# Side-chain substitutions in a nanobody designed against an HxlR-type helix-turn-helix protein

Target, an HTH hxlR-type domain-containing protein from Micromonosporaceae: MLQRAHQAIKPKWGREILDILSSEPLRYTDLLVRLGVVAADQPVHSRTFQATLVALTGQGLIEHRTKRVPPDYTLTNSGQRLVVALRHIEAWDQDHLAEQPGKSDSWRT

Starting binder, a 126-residue nanobody (VHH): QVQLVESGGGLVQAGGSLRLSCAASGRLFDDDAMGWFRQAPGKEREIVGAIFVGDDGPYYADSVRGRVTISRDYAQNTVYLQMNSLKPEDTAVYYCAADDDFVSLVLRRNEESIYWGQGTQVTVSS

Predicted structure:
């Protein structure tokens, strides 16, 4: 179970691609440009991008809708559920990280 | 080492169409990205669109999407910009550009690696 979630986000840019597509379907070049923005200073090589698209498609998390005009990429139902699950884990992790003995009692006054 | 020469600019009435060409000479590889930018008076140079080998089609900026088409002829080493339904707001100098990295070209992240043409004026009158 958790191993499949790990395999989904293990490819470079895998999580980022899922997050971008959670907002809307995108054509190949629009997705690649959007990923370039998210990657900031890190280079995005098209071969790595293509390999990750193949991996996510093979896992049934995204679909290349070749019959649309123009063709695009979208999350599957499984991909959408995975993104939701990952966001819950991240929220838990943020709550856990934020738990500290407080020196903040004086801020209220 | 790469020279880009635009042509096809001119005066056209609103609602009209125009086709720009950019001939490349020198060392341009088939997998280099090519594209079009424009600069209107008093504005920053902005992306119009770009084409990259091995994808589903060109990238287009939102402001022109649906009205322009970019294509590339590898035999003639030429990229084209077909513009339709032209508006006075499309008045600008149009520049051809090339870079070995598609994302860097579109986002202009490595300005010194970009080859620019001299520009061609497009004027759309009402």
């Amino acid at each position: 179970m958790l191993q499949r979630a790990h395999q989904a986000i293990k490819p470079k840019w895998g999580r980022e691609i899922l997050d971008i597509l959670s907002s809307e379907p995108l054509r190949y070049t629009d997705l690649l440009v959007r990923l370039g923005v998210v990657a900031a200073d890190q280079p995005v090589h098209s071969r790595t991008f293509q390999a990750t698209l193949v991996a996510l498609t093979g896992q049934g998390l995204i679909e290349h809708r070749t019959k649309r005009v123009p063709p695009d990429y979208t999350l599957t139902n499984s991909g959408q559920r995975l993104v939701v699950a990952l966001r819950h884990i991240e929220a838990w992790d943020q709550d856990h990280l934020a738990e500290q003995p407080g020196k903040s009692d004086s801020w209220r006054t | 080492q790469v020279q880009l020469v635009e042509s096809g600019g001119g005066l056209v009435q609103a609602g009209g169409s125009l086709r720009l060409s950019c001939a490349a000479s020198g060392r341009l590889f088939d997998d280099d990205a090519m594209g079009w930018f424009r600069q209107a008076p008093g504005k920053e140079r902005e992306i119009v669109g770009a084409i990259f080998v091995g994808d589903d089609g060109p990238y287009y900026a939102d402001s022109v999407r649906g009205r322009v088409t970019i294509s590339r002829d590898y035999a003639q080493n030429t990229v084209y910009l077909q513009m339709n339904s032209l508006k006075p707001e499309d008045t600008a100098v149009y520049y051809c550009a090339a870079d070995d990295d598609f994302v860097s070209l579109v986002l202009r992240r490595n300005e010194e690696s970009i080859y620019w043409g001299q520009g061609t004026q497009v004027t759309v009158s009402s």

All structures and binding outcomes described here were computed rather than measured. Residues are numbered sequentially along each chain, not by an antibody scheme.

## The site

The nanobody covered a helical stretch of the target from Tyr28 to Val37, with the following loop and Ser46. In CDR3, Phe102 lay against target Thr29, Leu32 and Val33, flanked by Val103, Val106 and Leu107, while Arg109 hydrogen-bonded to the target backbone at Gly36 and Ala40. In CDR2, Phe52 met target Ser46, Asp55 and Asp56 met Tyr28, and Tyr59 met Asp30 and Val33. Framework Arg65 formed a salt bridge with target Asp30, close to the like charge of target Arg27.

Each design added substitutions to the baseline, the best nanobody so far, and was compared with it.

## CDR2 and CDR3 along the target helix

The first design, Val106Ala + Leu107Met, was expected to hurt binding. Val106 had rested on target Val33, and Leu107 on Gly36 and Val37, but the variant could not be placed reliably. A shorter side chain beside a more flexible one may have covered this nonpolar surface less well.

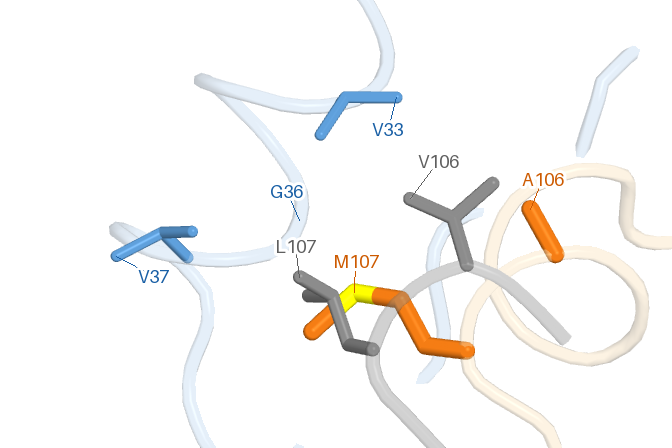
Val106Ala + Leu107Met beside target Val33, Gly36 and Val37, with old side chains in gray, new ones in orange and target residues in blue. Here and below, any dashes link polar atoms that lie close in one sampled model; the text goes by what most predictions agree on, which may be fewer bonds.

Asp55Ala was predicted to stabilize the complex and entered the baseline. The aspartate had pressed against target Tyr28 and Thr29, whereas alanine only grazed them, and binder Phe52 gained contact with target Leu32. Burying a carboxylate without a compensating charge is costly, so its removal probably outweighed the lost packing.

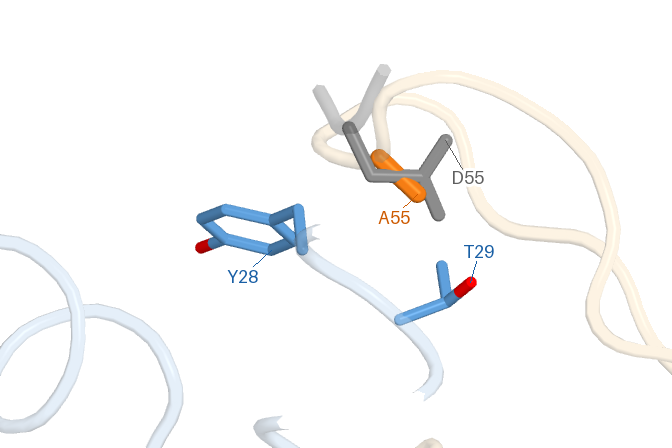
Asp55Ala beside target Tyr28 and Thr29.

Tyr59Lys + Asp101Val + Val103Ile scored far below the new baseline and yielded no dependable model. Tyr59 had covered target Thr29 and Val33, Asp101 had skimmed Val44 and His45, and Val103 had rested on Leu32. Losing the ring or crowding position 103 could have been responsible, but the effects were not separable.

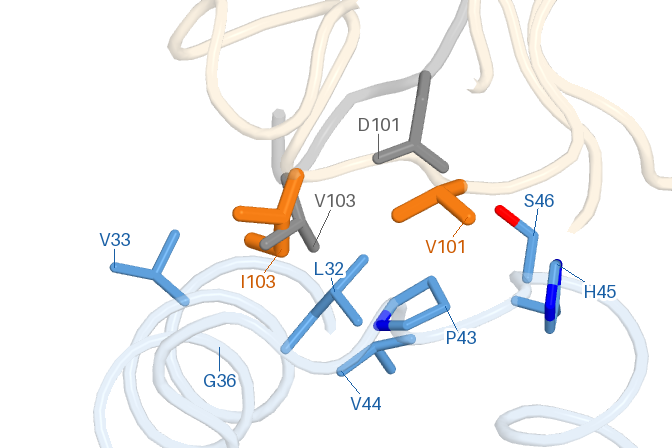
Val103Ile and Asp101Val near target Leu32, Val33, Val44, His45 and Ser46.

Phe52Arg + Tyr59Ser + Arg109Lys was predicted to destabilize the complex severely, and its placement was uncertain. It removed the rings that met target Leu32, Thr29 and Val33. It also replaced the guanidinium group bonded to the target backbone at Gly36 and Ala40 with an amine, which bridges carbonyls less readily.

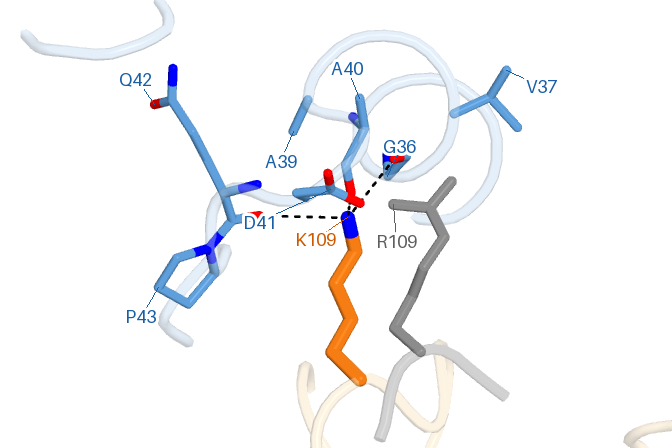
Arg109Lys beside target Gly36, Ala40 and neighbouring residues.

Tyr59Asp + Asp101Leu + Phe102Tyr was expected to hurt greatly, again without a settled binding mode. Aspartate at 59 would have brought a negative charge near target Asp30, and tyrosine at 102 a hydroxyl toward Thr29, Leu32 and Val33. Either was a plausible liability, and the leucine's part remained unknown.

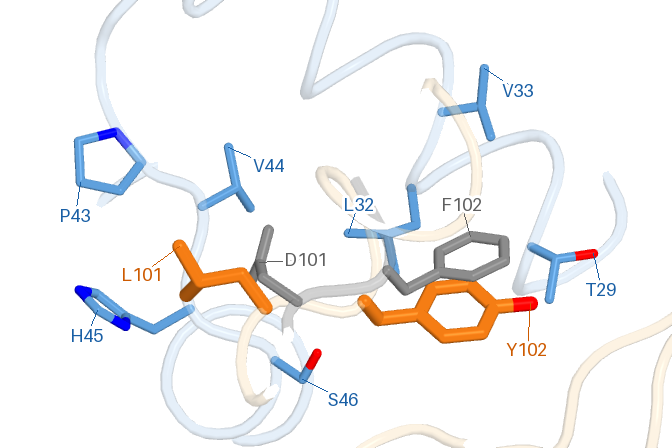
Phe102Tyr and Asp101Leu near target Thr29, Leu32, Val33, Val44 and His45.

Ala55Pro + Tyr59Phe + Leu107Ile scored about level with the baseline and was not adopted. Proline reached target Tyr28, and phenylalanine kept the Thr29 and Val33 contacts while adding Asp30, but isoleucine drew back from Gly36 and Val37. Binder Asp56 gained contacts with target His64 and Pro71. The Tyr59 hydroxyl appeared dispensable, although gains and losses may have cancelled.

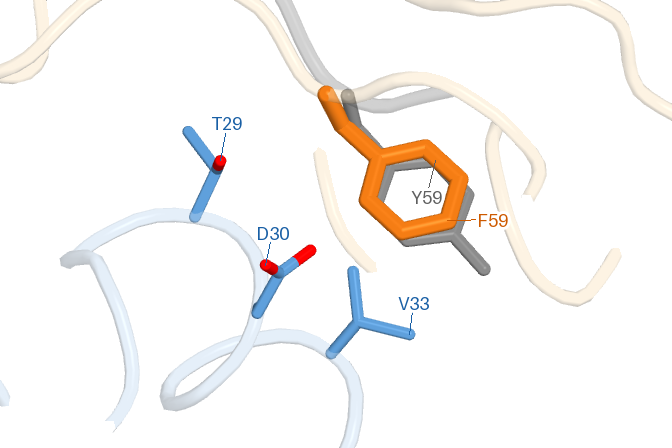
Tyr59Phe beside target Thr29, Asp30 and Val33.

## The Val44–Ser46 segment and the CDR2 turn

Val103Ala was expected to help and was carried forward. Alanine still touched target Leu32, and its backbone now hydrogen-bonded to Ser46. Binder Asp101 settled against target His45, and Asp56 engaged His64 and Pro71, although the Arg65 salt bridge and some contacts of Phe52 and Phe102 were lost. The smaller side chain seemingly let CDR3 approach the target more closely.

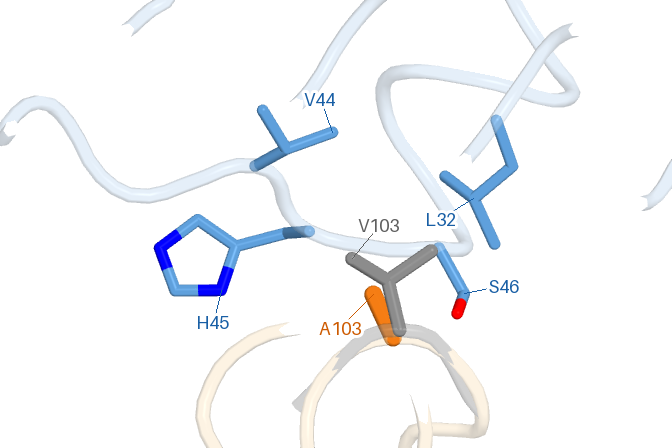
Val103Ala near target Leu32, Val44, His45 and Ser46, with the old binder laid onto the new pose.

Ala55Asp + Arg108Gly + Asn110His scored far below this baseline, with no trustworthy placement. Ala55 had by then been lying against target Tyr28, whereas Arg108 had only brushed Pro43, Val44 and His45, and Asn110 had made no persistent contact. The returning carboxylate was one suspect, and added loop flexibility from glycine another.

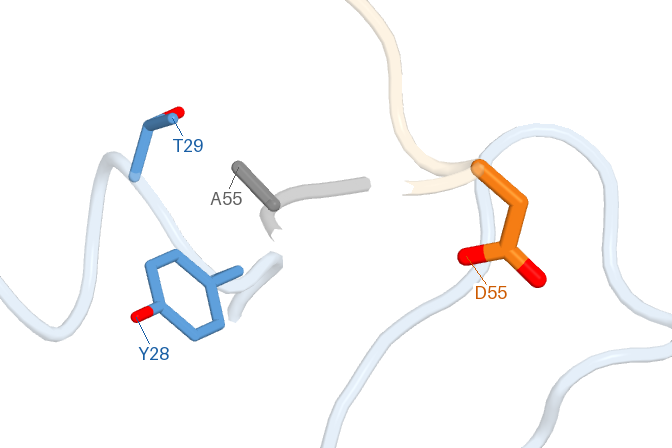
Ala55Asp near target Tyr28 and Thr29, with the variant laid onto the earlier design's pose.

Ala55Asp alone was predicted to destabilize the complex strongly. Position 55 left target Tyr28 and made only a glancing contact with His64, while binder Asp56 lost target Pro71. This substitution could thus have accounted for the preceding result, and it supported the inference that an acid was unwelcome here.

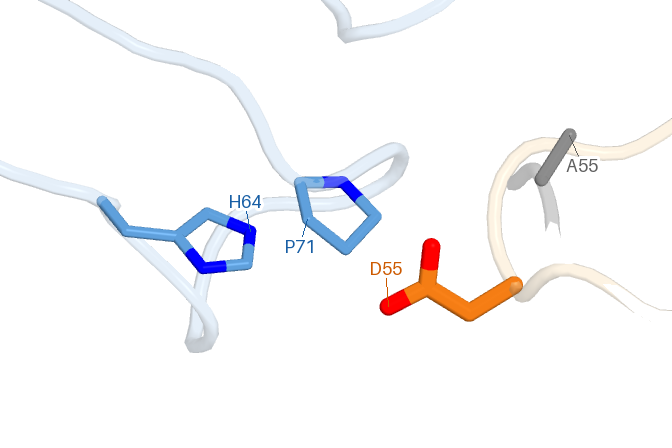
Ala55Asp near target His64 and Pro71, with the old binder laid onto the new pose.

Gly57Gln was expected to hurt substantially. Glycine had hardly reached target Thr29, whereas glutamine lay against Arg27 and hydrogen-bonded to it. Binder Arg109 regained its bonds to the target backbone, while Leu107 lost target Leu32. These contacts did not explain so large a decline; the turn may have needed glycine's conformational freedom next to Pro58.

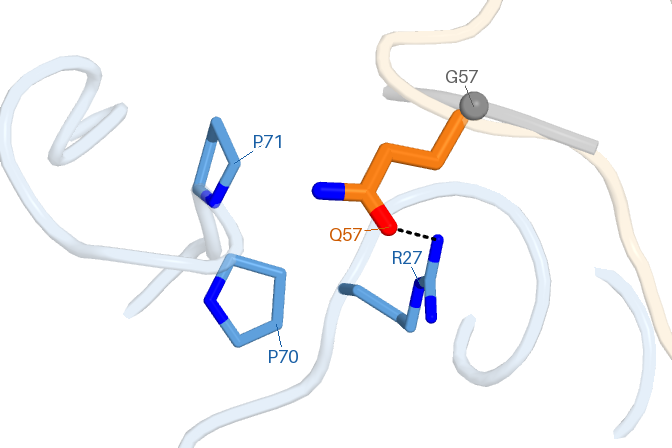
Gly57Gln near target Arg27, Pro70 and Pro71.

Gly57Ala + Leu107Ile + Arg108Met scored below the baseline. Alanine remained marginal to target Thr29, isoleucine kept leucine's contacts with Leu32, Gly36 and Val44, and methionine settled on Pro43. Binder Arg65 also recovered its salt bridge. The contacts again offered no explanation, though the loss of Gly57 was shared with the previous design.

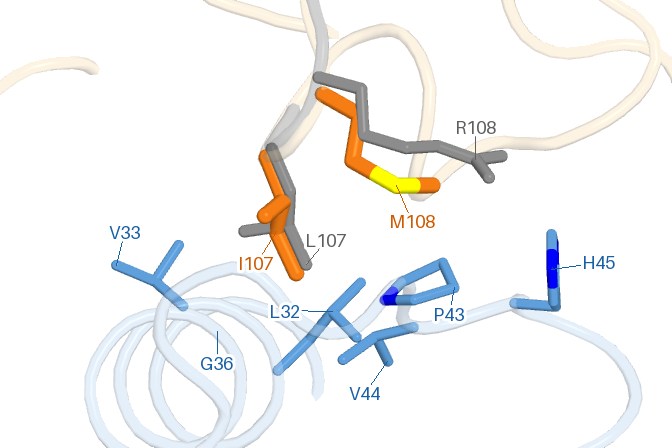
Leu107Ile + Arg108Met near target Leu32, Gly36, Pro43 and Val44.

Gly57Gln + Pro58Ala + Asp101Asn was predicted to stabilize the complex and became the baseline. The binder shifted: Gln57 now lay on target Tyr28, and the backbone of Ala58 hydrogen-bonded to Thr29, which proline had only skimmed. Asn101 bonded to the target backbone at Val44, replacing aspartate's bonds to His45 and Ser46.

Binder Asp31 gained a salt bridge to target Arg47, and Phe52 gained Tyr28 and Leu32, while Ala55 and Asp56 lost their contacts. Removing proline frees a backbone NH and relaxes a turn, which may have accommodated the glutamine, but neither accompanying substitution was tested alone.

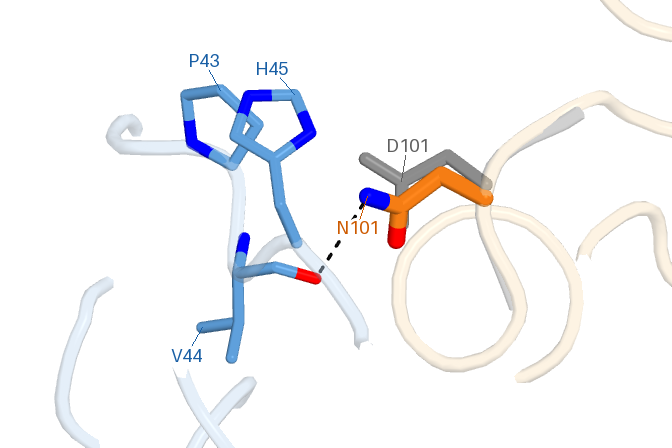
Asp101Asn near target Pro43, Val44 and His45, with the old binder laid onto the new pose.

## CDR1, the centre and the rim of the interface

Asp31Leu was expected to hurt. The salt bridge to target Arg47 disappeared, and leucine found no lasting partner. Binder Asp32 gained a hydrogen bond to target Ser46, while Tyr59 lost target Asp30. The charge pair therefore seemed to make a useful contribution.

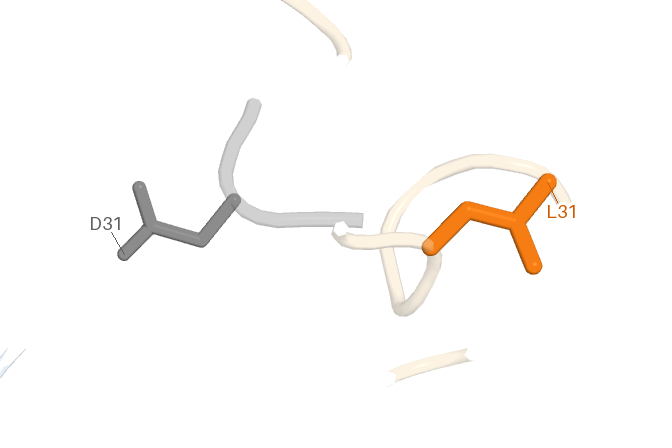
Asp31Leu, with the old binder laid onto the new pose and no target residue close enough to be drawn.

Phe102Arg scored far below the baseline, and no reliable arrangement of the complex emerged. The phenyl ring had spanned target Thr29, Leu32 and Val33. This single substitution suggested that the largely nonpolar patch needed hydrophobic cover and could not accept a charged group.

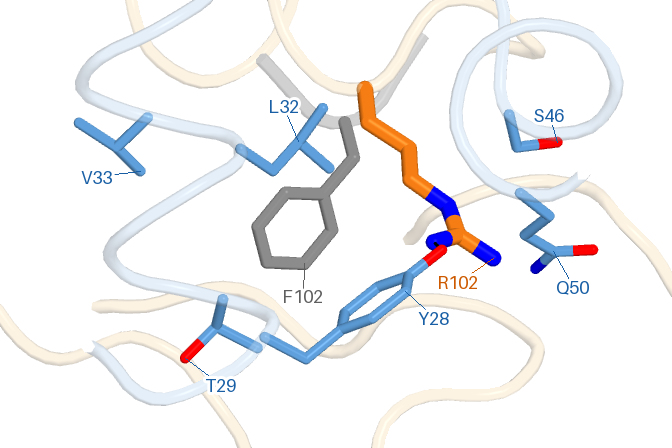
Phe102Arg near target Tyr28, Thr29, Leu32, Val33 and Ser46.

Asp31Thr + Phe102Gln + Ala103Phe was predicted to destabilize the complex greatly, leaving its geometry unresolved. It removed the acid facing target Arg47, made position 102 polar, and put a large ring where alanine had fitted against target Leu32. Each substitution ran against an earlier observation, so none could be singled out.

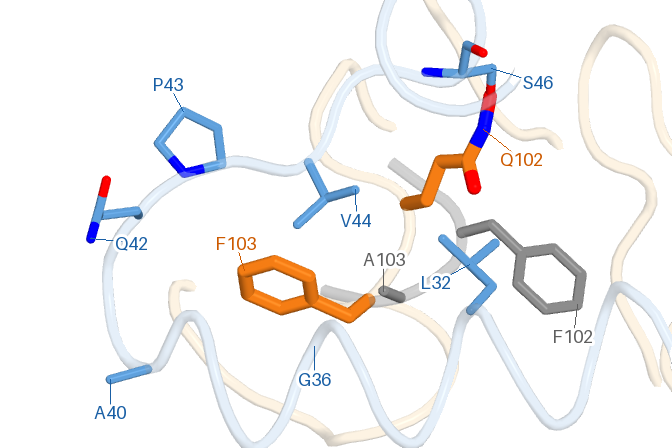
Phe102Gln + Ala103Phe near target Leu32, Gly36, Val44 and Ser46.

Ala55Gly + Asp99Ala was expected to help and was retained. Neither position made a sustained contact with the target before or after, so direct interactions did not explain the gain. A more flexible CDR2 turn or the removal of a charge from CDR3 may have favored the bound loop conformations.

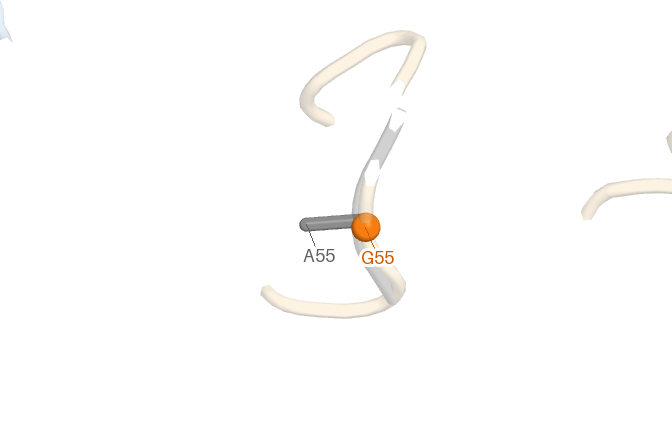
Ala55Gly, with no target residue close enough to be drawn.

Phe52Val + Asn101Thr + Phe102Lys scored far below that baseline and could not be positioned with confidence. Phe52 had covered target Tyr28, Leu32 and Ser46, Asn101 had bonded to the Val44 backbone, and Phe102 had covered Thr29, Leu32 and Val33. Lysine probably met the same difficulty as arginine at 102, although the shorter residues at 52 and 101 may have contributed.

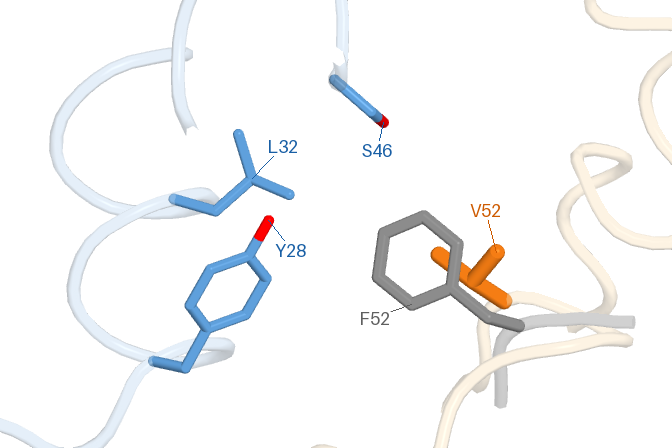
Phe52Val near target Tyr28, Leu32 and Ser46, with the variant laid onto the earlier design's pose.

## What the target wants from a binder

The best design was the baseline reached with Ala55Gly + Asp99Ala. It differed from the start by Asp55Gly + Gly57Gln + Pro58Ala + Asp99Ala + Asp101Asn + Val103Ala, scored far above it, and had a confidently predicted interface.

Final sequence: QVQLVESGGGLVQAGGSLRLSCAASGRLFDDDAMGWFRQAPGKEREIVGAIFVGGDQAYYADSVRGRVTISRDYAQNTVYLQMNSLKPEDTAVYYCAAADNFASLVLRRNEESIYWGQGTQVTVSS

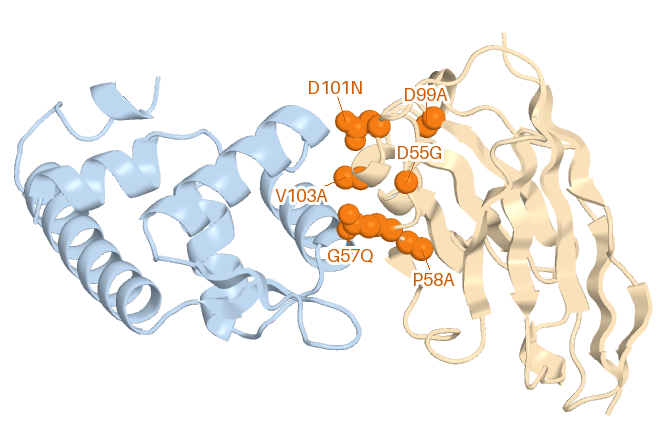
The final complex, with the target in pale blue, the binder in pale orange and side chains that differ from the start as orange spheres.

The predictions favored hydrophobic cover of the target helix from Tyr28 to Val37. Phenylalanine at binder position 102 had the most direct support. Aromatic rings at 52 and 59 and aliphatic side chains at 106 and 107 completed the surface, although these positions were varied only in combination. Position 103, against target Leu32, favored a small alanine over valine.

Around this core, the models favored an acid at binder position 31 facing target Arg47. They also retained Arg65 opposite target Asp30, and hydrogen bonds from Asn101 and Arg109 to the target backbone, though none of these was tested in isolation. Position 55 did best when small and uncharged, and glutamine at 57 was favored only together with Ala58 and Asn101.

The predictions argued against an acid at 55, a charged or polar residue at 102, and replacing Gly57 while Pro58 remained. Less directly, they argued against added bulk at 103 and loss of the rings at 52 and 59.